The target is acylphosphatase from Virgibacillus.

Target sequence: MITNIMVSGIVQGVGFRYATKQRAEVLNLKGYATNNADGTVSIRVDGENEQIQRFITEITNNPTQFGRVDHIDVSTINTKEDYHGFSIK

Starting nanobody (VHH), numbered sequentially along the chain: QVQLQESGGGLVQAGGSLRLSCVASGRIFGKPDRVWFRQAPGKERKFVAAIQRRFETYAESVKGRFTISRDNAKNTVHLQMNSLKPEDTAVYYCHSFQGRRARDYWGKGTQVTVSS

The two are predicted to dock like this:
Amino acid sequence: MITNIMVSGIVQGVGFRYATKQRAEVLNLKGYATNNADGTVSIRVDGENEQIQRFITEITNNPTQFGRVDHIDVSTINTKEDYHGFSIK
Amino acid sequence: QVQLQESGGGLVQAGGSLRLSCVASGRIFGKPDRVWFRQAPGKERKFVAAIQRRFETYAESVKGRFTISRDNAKNTVHLQMNSLKPEDTAVYYCHSFQGRRARDYWGKGTQVTVSS
């Protein structure tokens, strides 16, 4: 099961994907973060459940000193994708 | 020292309602965002709902039935759970994580049991 997070707000052009990647790496999580055409950021993350919970709470609080998180949507995707590290796409 | 304390759990019949509370003390007073997770027996903890200064969000399985709210004067976050289903049976945990400090705080949980 992969955790999917959609983030809305001032989250593009403010280092958000990079901060997200750094946090995911500290928590030993795999996946990716990508900018969407509508200004949101999509995040997919996999790893140990306790670390995913920390990650979700951290994204909720905005992992960057800049920008602004206005909303998140958290869902679980039933897929067996295998990620190697955490990428920015 | 930050402590989170959940309360308001109990036994209810399907279709019923409960209101959970998460009271924070210490350094998170007057601040922050709280995230509710729940853990059914033998399962992983799963996201339920989050409240932030600018927004509230919910897992799809509880959207429209649960409402998260905040009482800043009492540093308390509430989870109003309506139209409860047996699938909502779990221990409900309140979580706070200060990402720049890499510190997380969990309550001890409160049991919710929904009978059919």

All structures and binding effects here are computed predictions that only experiments could confirm.

The first round tries Ala50Arg in the binder's CDR2, which is predicted to weaken binding greatly. Ala50 only grazes target Thr60, and with arginine there the complex cannot be modelled with confidence. A long, charged side chain may simply not fit. The starting sequence remains the best design so far.

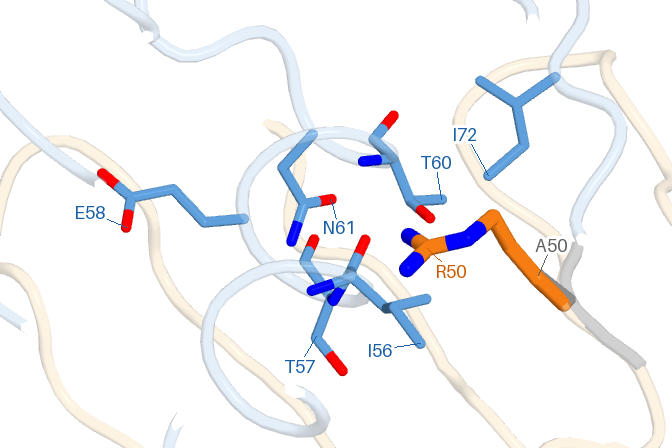
Ala50Arg overlaid on the earlier pose, with the old side chain gray, the new one orange, and target residues including Ile56, Thr60 and Ile72 blue. In every panel, a dashed line is a polar contact in that particular model; the text follows the consensus of the predictions, so the two can differ.

Asp104Glu, in CDR3, also has a strongly negative predicted effect. Asp104 rests against target Arg54 and forms a salt bridge with it, whereas the variant has no reliable placement. Glutamate keeps the charge but adds a methylene group, which suggests that charge alone does not satisfy this position.

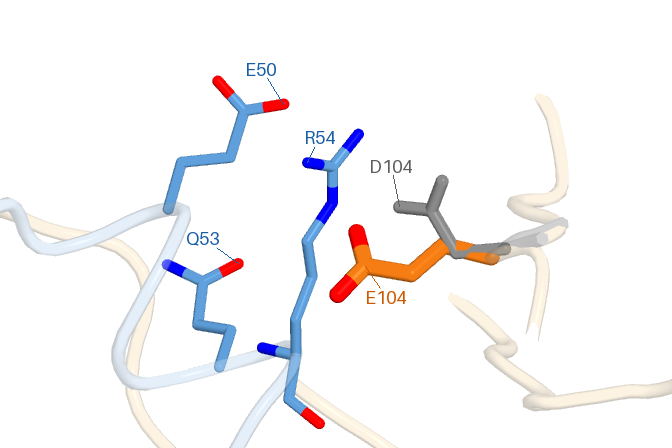
Asp104Glu overlaid on the earlier pose, near target Glu50, Gln53 and Arg54.

Next, Thr57Tyr in the binder's CDR2 is predicted to impair binding severely. The threonine touches target Ile72 and hydrogen bonds to its backbone. Tyrosine carries its hydroxyl much farther out, probably too far to make that bond, and no convincing complex emerges.

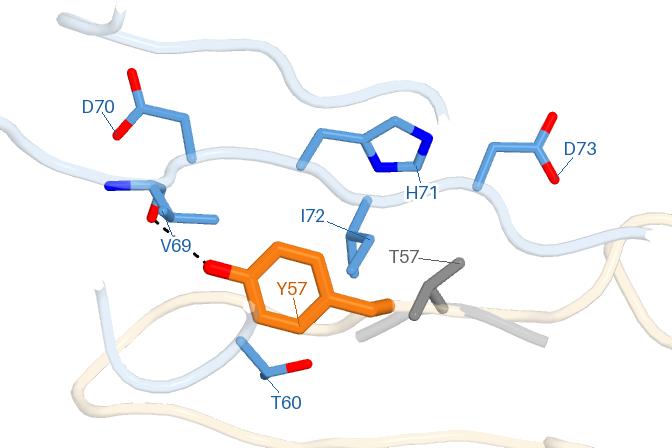
Thr57Tyr beside target Thr60 and the stretch from Val69 to Asp73.

Gly99Asn, in CDR3, is predicted to be neutral. Glycine has no consistent contact with the target, while asparagine hydrogen bonds to the backbone of target Asn61 and Asn62. The new bonds may only repay the cost of taking polar groups out of water. The edit is not kept.

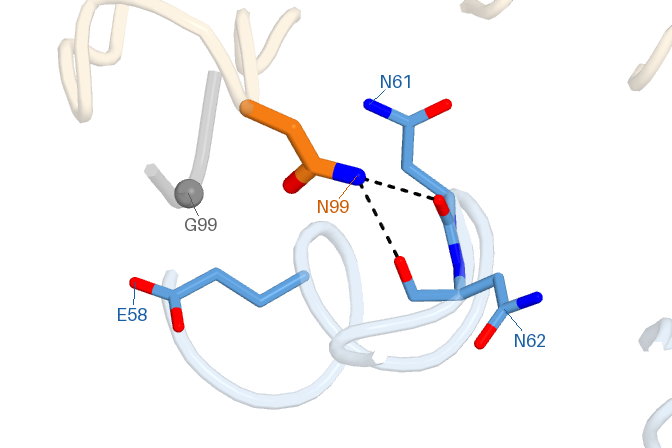
Gly99Asn with target Glu58, Asn61 and Asn62.

With Arg54Ile in CDR2, the binder ranks far lower. Its Arg54 lies against target Arg68, putting two positive charges close together. Isoleucine removes that apparent conflict, yet leaves the binding mode uncertain, so the arginine may contribute more than the repulsion costs.

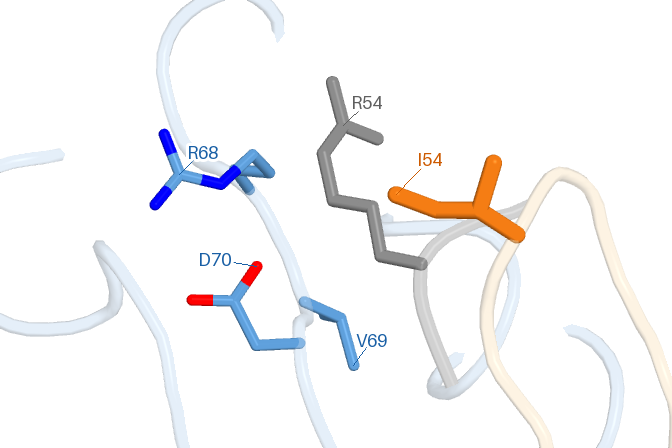
Arg54Ile with target Arg68, Val69 and Asp70.

Arg54Asp reverses the charge at the same binder position and is predicted to be strongly deleterious. Aspartate could in principle pair with target Arg68, but the variant yields no dependable pose. It may be too short, or be repelled by nearby target Asp70.

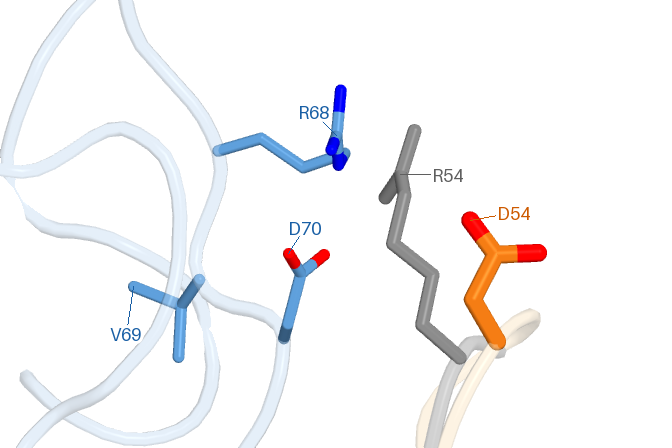
Arg54Asp with target Arg68, Val69 and Asp70.

The following round tests Glu56Leu in CDR2, and predicted binding weakens sharply. Glu56 makes only glancing contact with target His71, and the leucine variant cannot be placed with confidence. So slight a contact does not explain so large a loss.

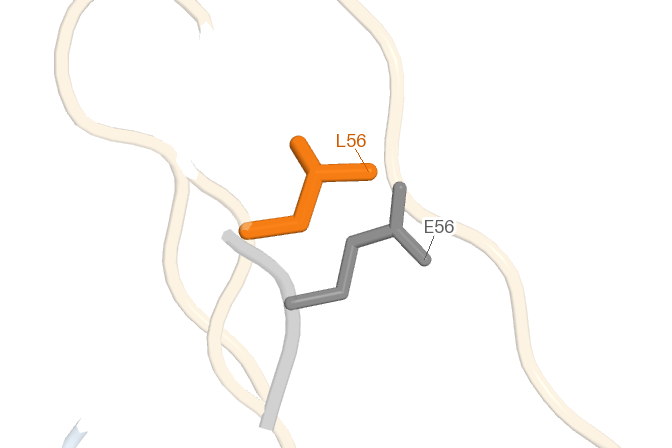
Glu56Leu, with no target residue close enough to be drawn.

For Phe55Pro, one residue back, the predicted effect is large and negative. The binder's Phe55 nestles against target Thr60, Val69, Asp70, His71 and Ile72. Proline offers much less surface and constrains the backbone, either of which could explain why the modelled complex becomes unreliable.

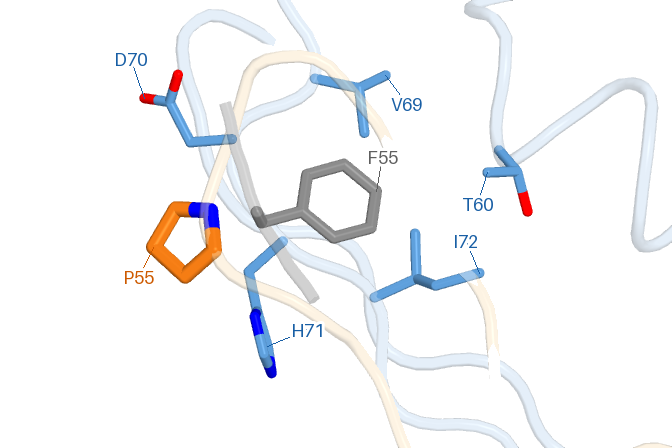
Phe55Pro overlaid on the earlier pose, with target Thr60 and Val69 through Ile72.

Phe55His is a gentler substitution, but it too ranks far lower. Histidine keeps a flat ring, yet no well-defined interface replaces the one phenylalanine supports. This patch of the target seems to prefer the larger, more hydrophobic ring.

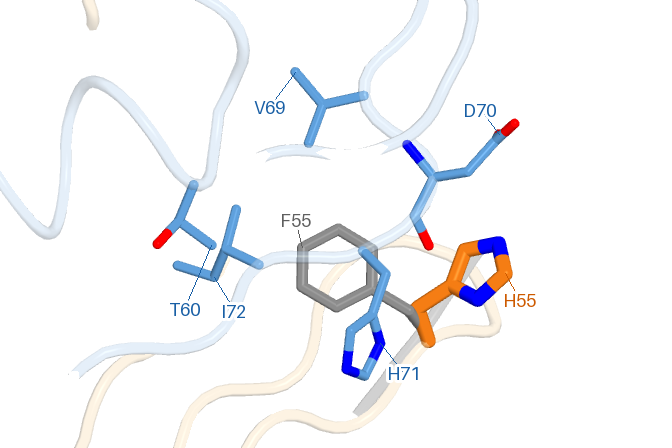
Phe55His overlaid on the earlier pose, with target Thr60 and Val69 through Ile72.

Thr57Ile in the binder is predicted to weaken binding substantially, and the pose is left in doubt. Isoleucine is branched like threonine but has no hydroxyl to offer the backbone of target Ile72. Together with the tyrosine result, this points to a need for a short hydrogen-bonding side chain.

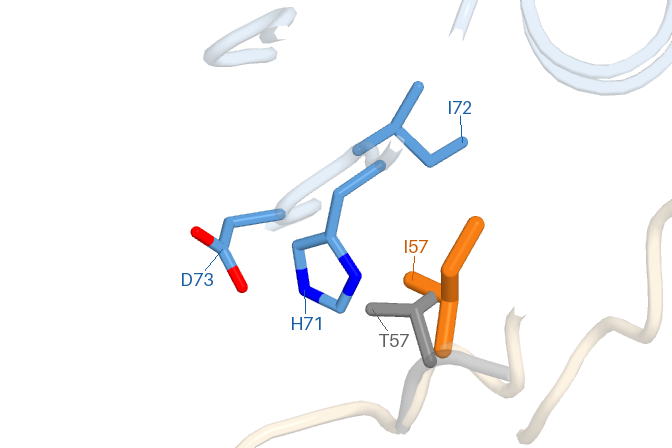
Thr57Ile overlaid on the earlier pose, near target His71, Ile72 and Asp73.

Arg54Gly in CDR2 is predicted to be highly deleterious. The side chain that lies against target Arg68 is gone, and no trustworthy complex results. Hydrophobic, acidic and minimal replacements all fare badly, so arginine's reach or charge probably matters. The starting sequence is still the best design so far.

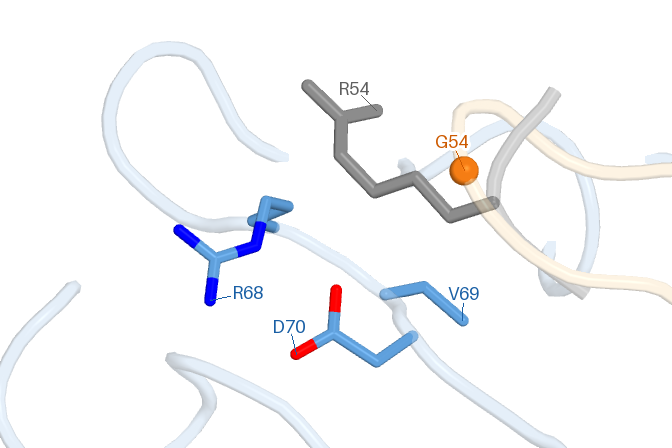
Arg54Gly with target Arg68, Val69 and Asp70.

Asp33Thr, in CDR1, is predicted to strengthen binding. Aspartate simply touches target Asn61, whereas threonine hydrogen bonds to it and also contacts target Thr60. A neutral side chain with both a hydroxyl and a methyl appears to suit this polar end of the target's helix. Although binder Glu44 loses its hydrogen bond to target Asn49, this becomes the best design so far.

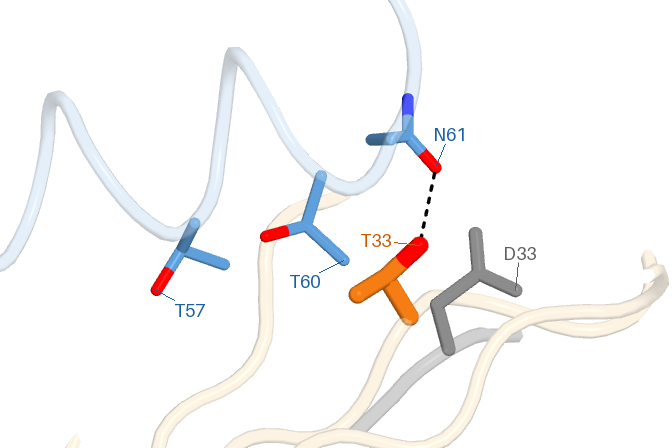
Asp33Thr with target Thr57, Thr60 and Asn61.

Added to the Thr33 design, Asp104His in CDR3 ranks far lower. It gives up the negative charge that pairs with target Arg54, and the binder's placement becomes uncertain. In this sequence, histidine apparently does not make up for the salt bridge.

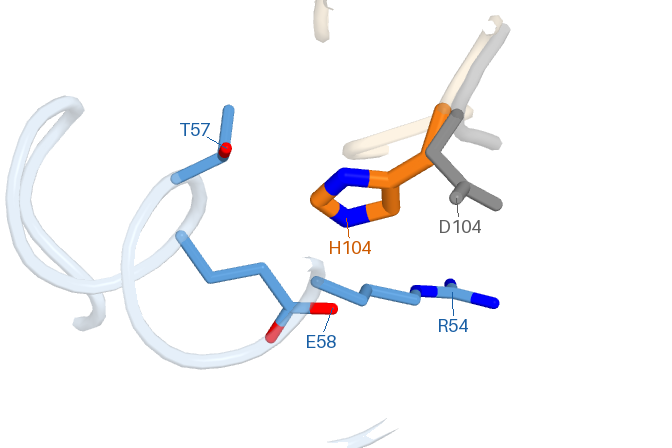
Asp104His overlaid on the earlier pose, near target Arg54, Thr57 and Glu58.

Asp104Ser is likewise predicted to impair binding greatly, with no clear bound arrangement. Small and uncharged, serine cannot form the salt bridge to target Arg54 and may be too short to find another partner. The binder keeps Asp104.

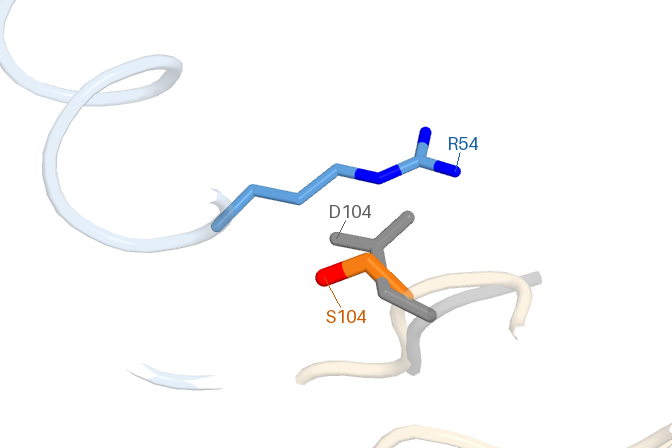
Asp104Ser overlaid on the earlier pose, beside target Arg54.

The next round brings Gly99Lys in CDR3, and the predicted effect is positive. Where glycine has no lasting contact, lysine hydrogen bonds to the backbone of Asn62 and Thr64 in a target loop, though binder Phe97 loses a contact with target Asn61. Asparagine also made backbone bonds here without a gain, so lysine's longer reach or positive charge may be what helps. The best design so far now carries Asp33Thr + Gly99Lys.

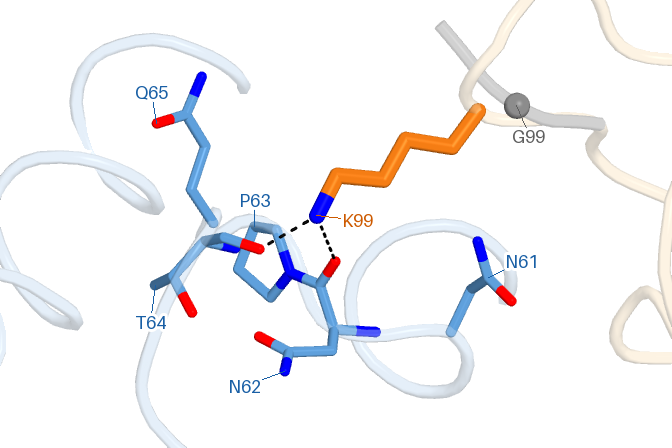
Gly99Lys with target Asn61 through Gln65.

Asp104His is then tried on this design, where it is predicted to improve binding. Histidine loses the salt bridge but stays against target Arg54, and it also touches and hydrogen bonds to target Glu58. Binder Phe97 regains its contact with target Asn61, while the backbone of binder Ala102 loses a hydrogen bond to target Arg54. Only Lys99 separates this round from the earlier attempt, so the outcome depends on that residue, perhaps because it holds CDR3 where histidine can reach Glu58. His104 is carried forward.

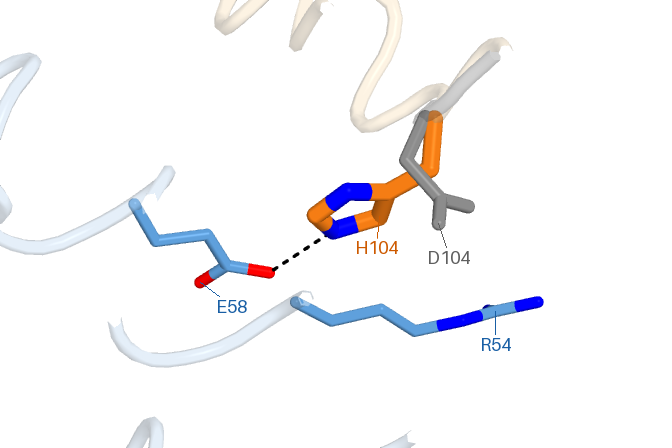
Asp104His with target Arg54 and Glu58.

Arg54Glu in CDR2 is predicted to weaken binding markedly. In the best design so far, the binder's arginine both lies against target Arg68 and forms a salt bridge with target Asp70. Glutamate keeps no stable contact with the target. Losing a positive partner for Asp70 could help explain every substitution tried here, although that bridge is not seen in the starting model.

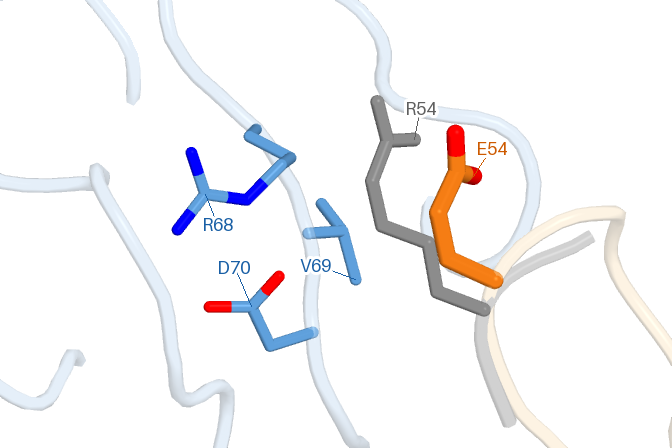
Arg54Glu with target Arg68, Val69 and Asp70.

His95Leu, in CDR3, ranks far lower and is also dropped. Histidine contacts target Arg54 and Thr57 and hydrogen bonds to the latter, while leucine retains only the packing against target Thr57. The binder shifts, and its Glu44 no longer rests against target Asn49, suggesting that the polar ring helps set the binder's position on the helix.

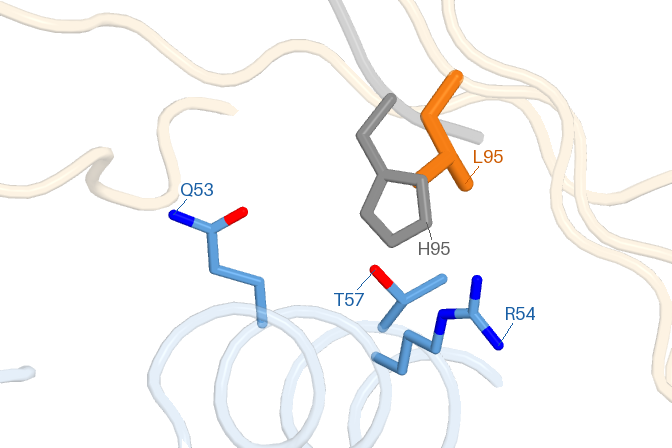
His95Leu with target Gln53, Arg54 and Thr57.

The best design overall is Asp33Thr + Gly99Lys + Asp104His. It ranks far higher than the start, and its interface is predicted with confidence.

Final sequence: QVQLQESGGGLVQAGGSLRLSCVASGRIFGKPTRVWFRQAPGKERKFVAAIQRRFETYAESVKGRFTISRDNAKNTVHLQMNSLKPEDTAVYYCHSFQKRRARHYWGKGTQVTVSS

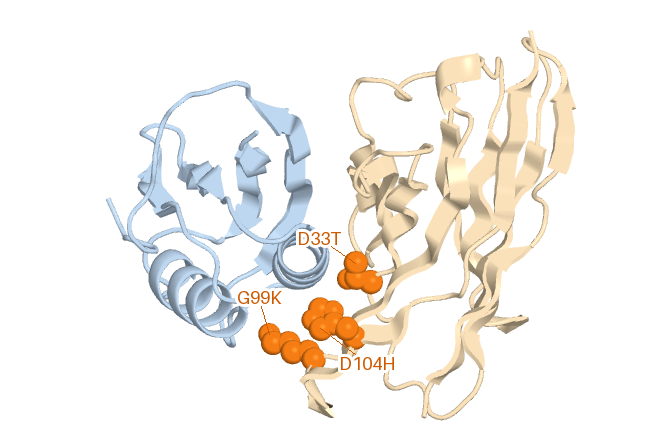
The final complex, with the target pale blue, the binder pale orange, and the side chains from Asp33Thr + Gly99Lys + Asp104His as orange spheres.

Along the target strand from Arg68 to Val74, the predictions favor leaving CDR2 as it is: a long, positive residue at binder position 54 near target Asp70, a hydrophobic aromatic ring at 55, and a short hydroxyl side chain at 57 for the backbone of target Ile72. The binder's framework aromatics Phe37, Phe47 and Trp106 cover target Gln53, Ile56 and Val74, though no edit tests them.

Against the target helix and the loop after it, the predictions favor well-placed hydrogen bonds. Binder Thr33 pairs with target Asn61, binder His95 with target Thr57, and binder Lys99 with the loop's backbone. Binder His104 pairs with target Glu58, but is favored only with Lys99 present.

In the binder, the predictions argue against arginine at 50, leucine at 56 or 95, glutamate or serine at 104, and replacing Arg54 merely because it sits near another positive charge.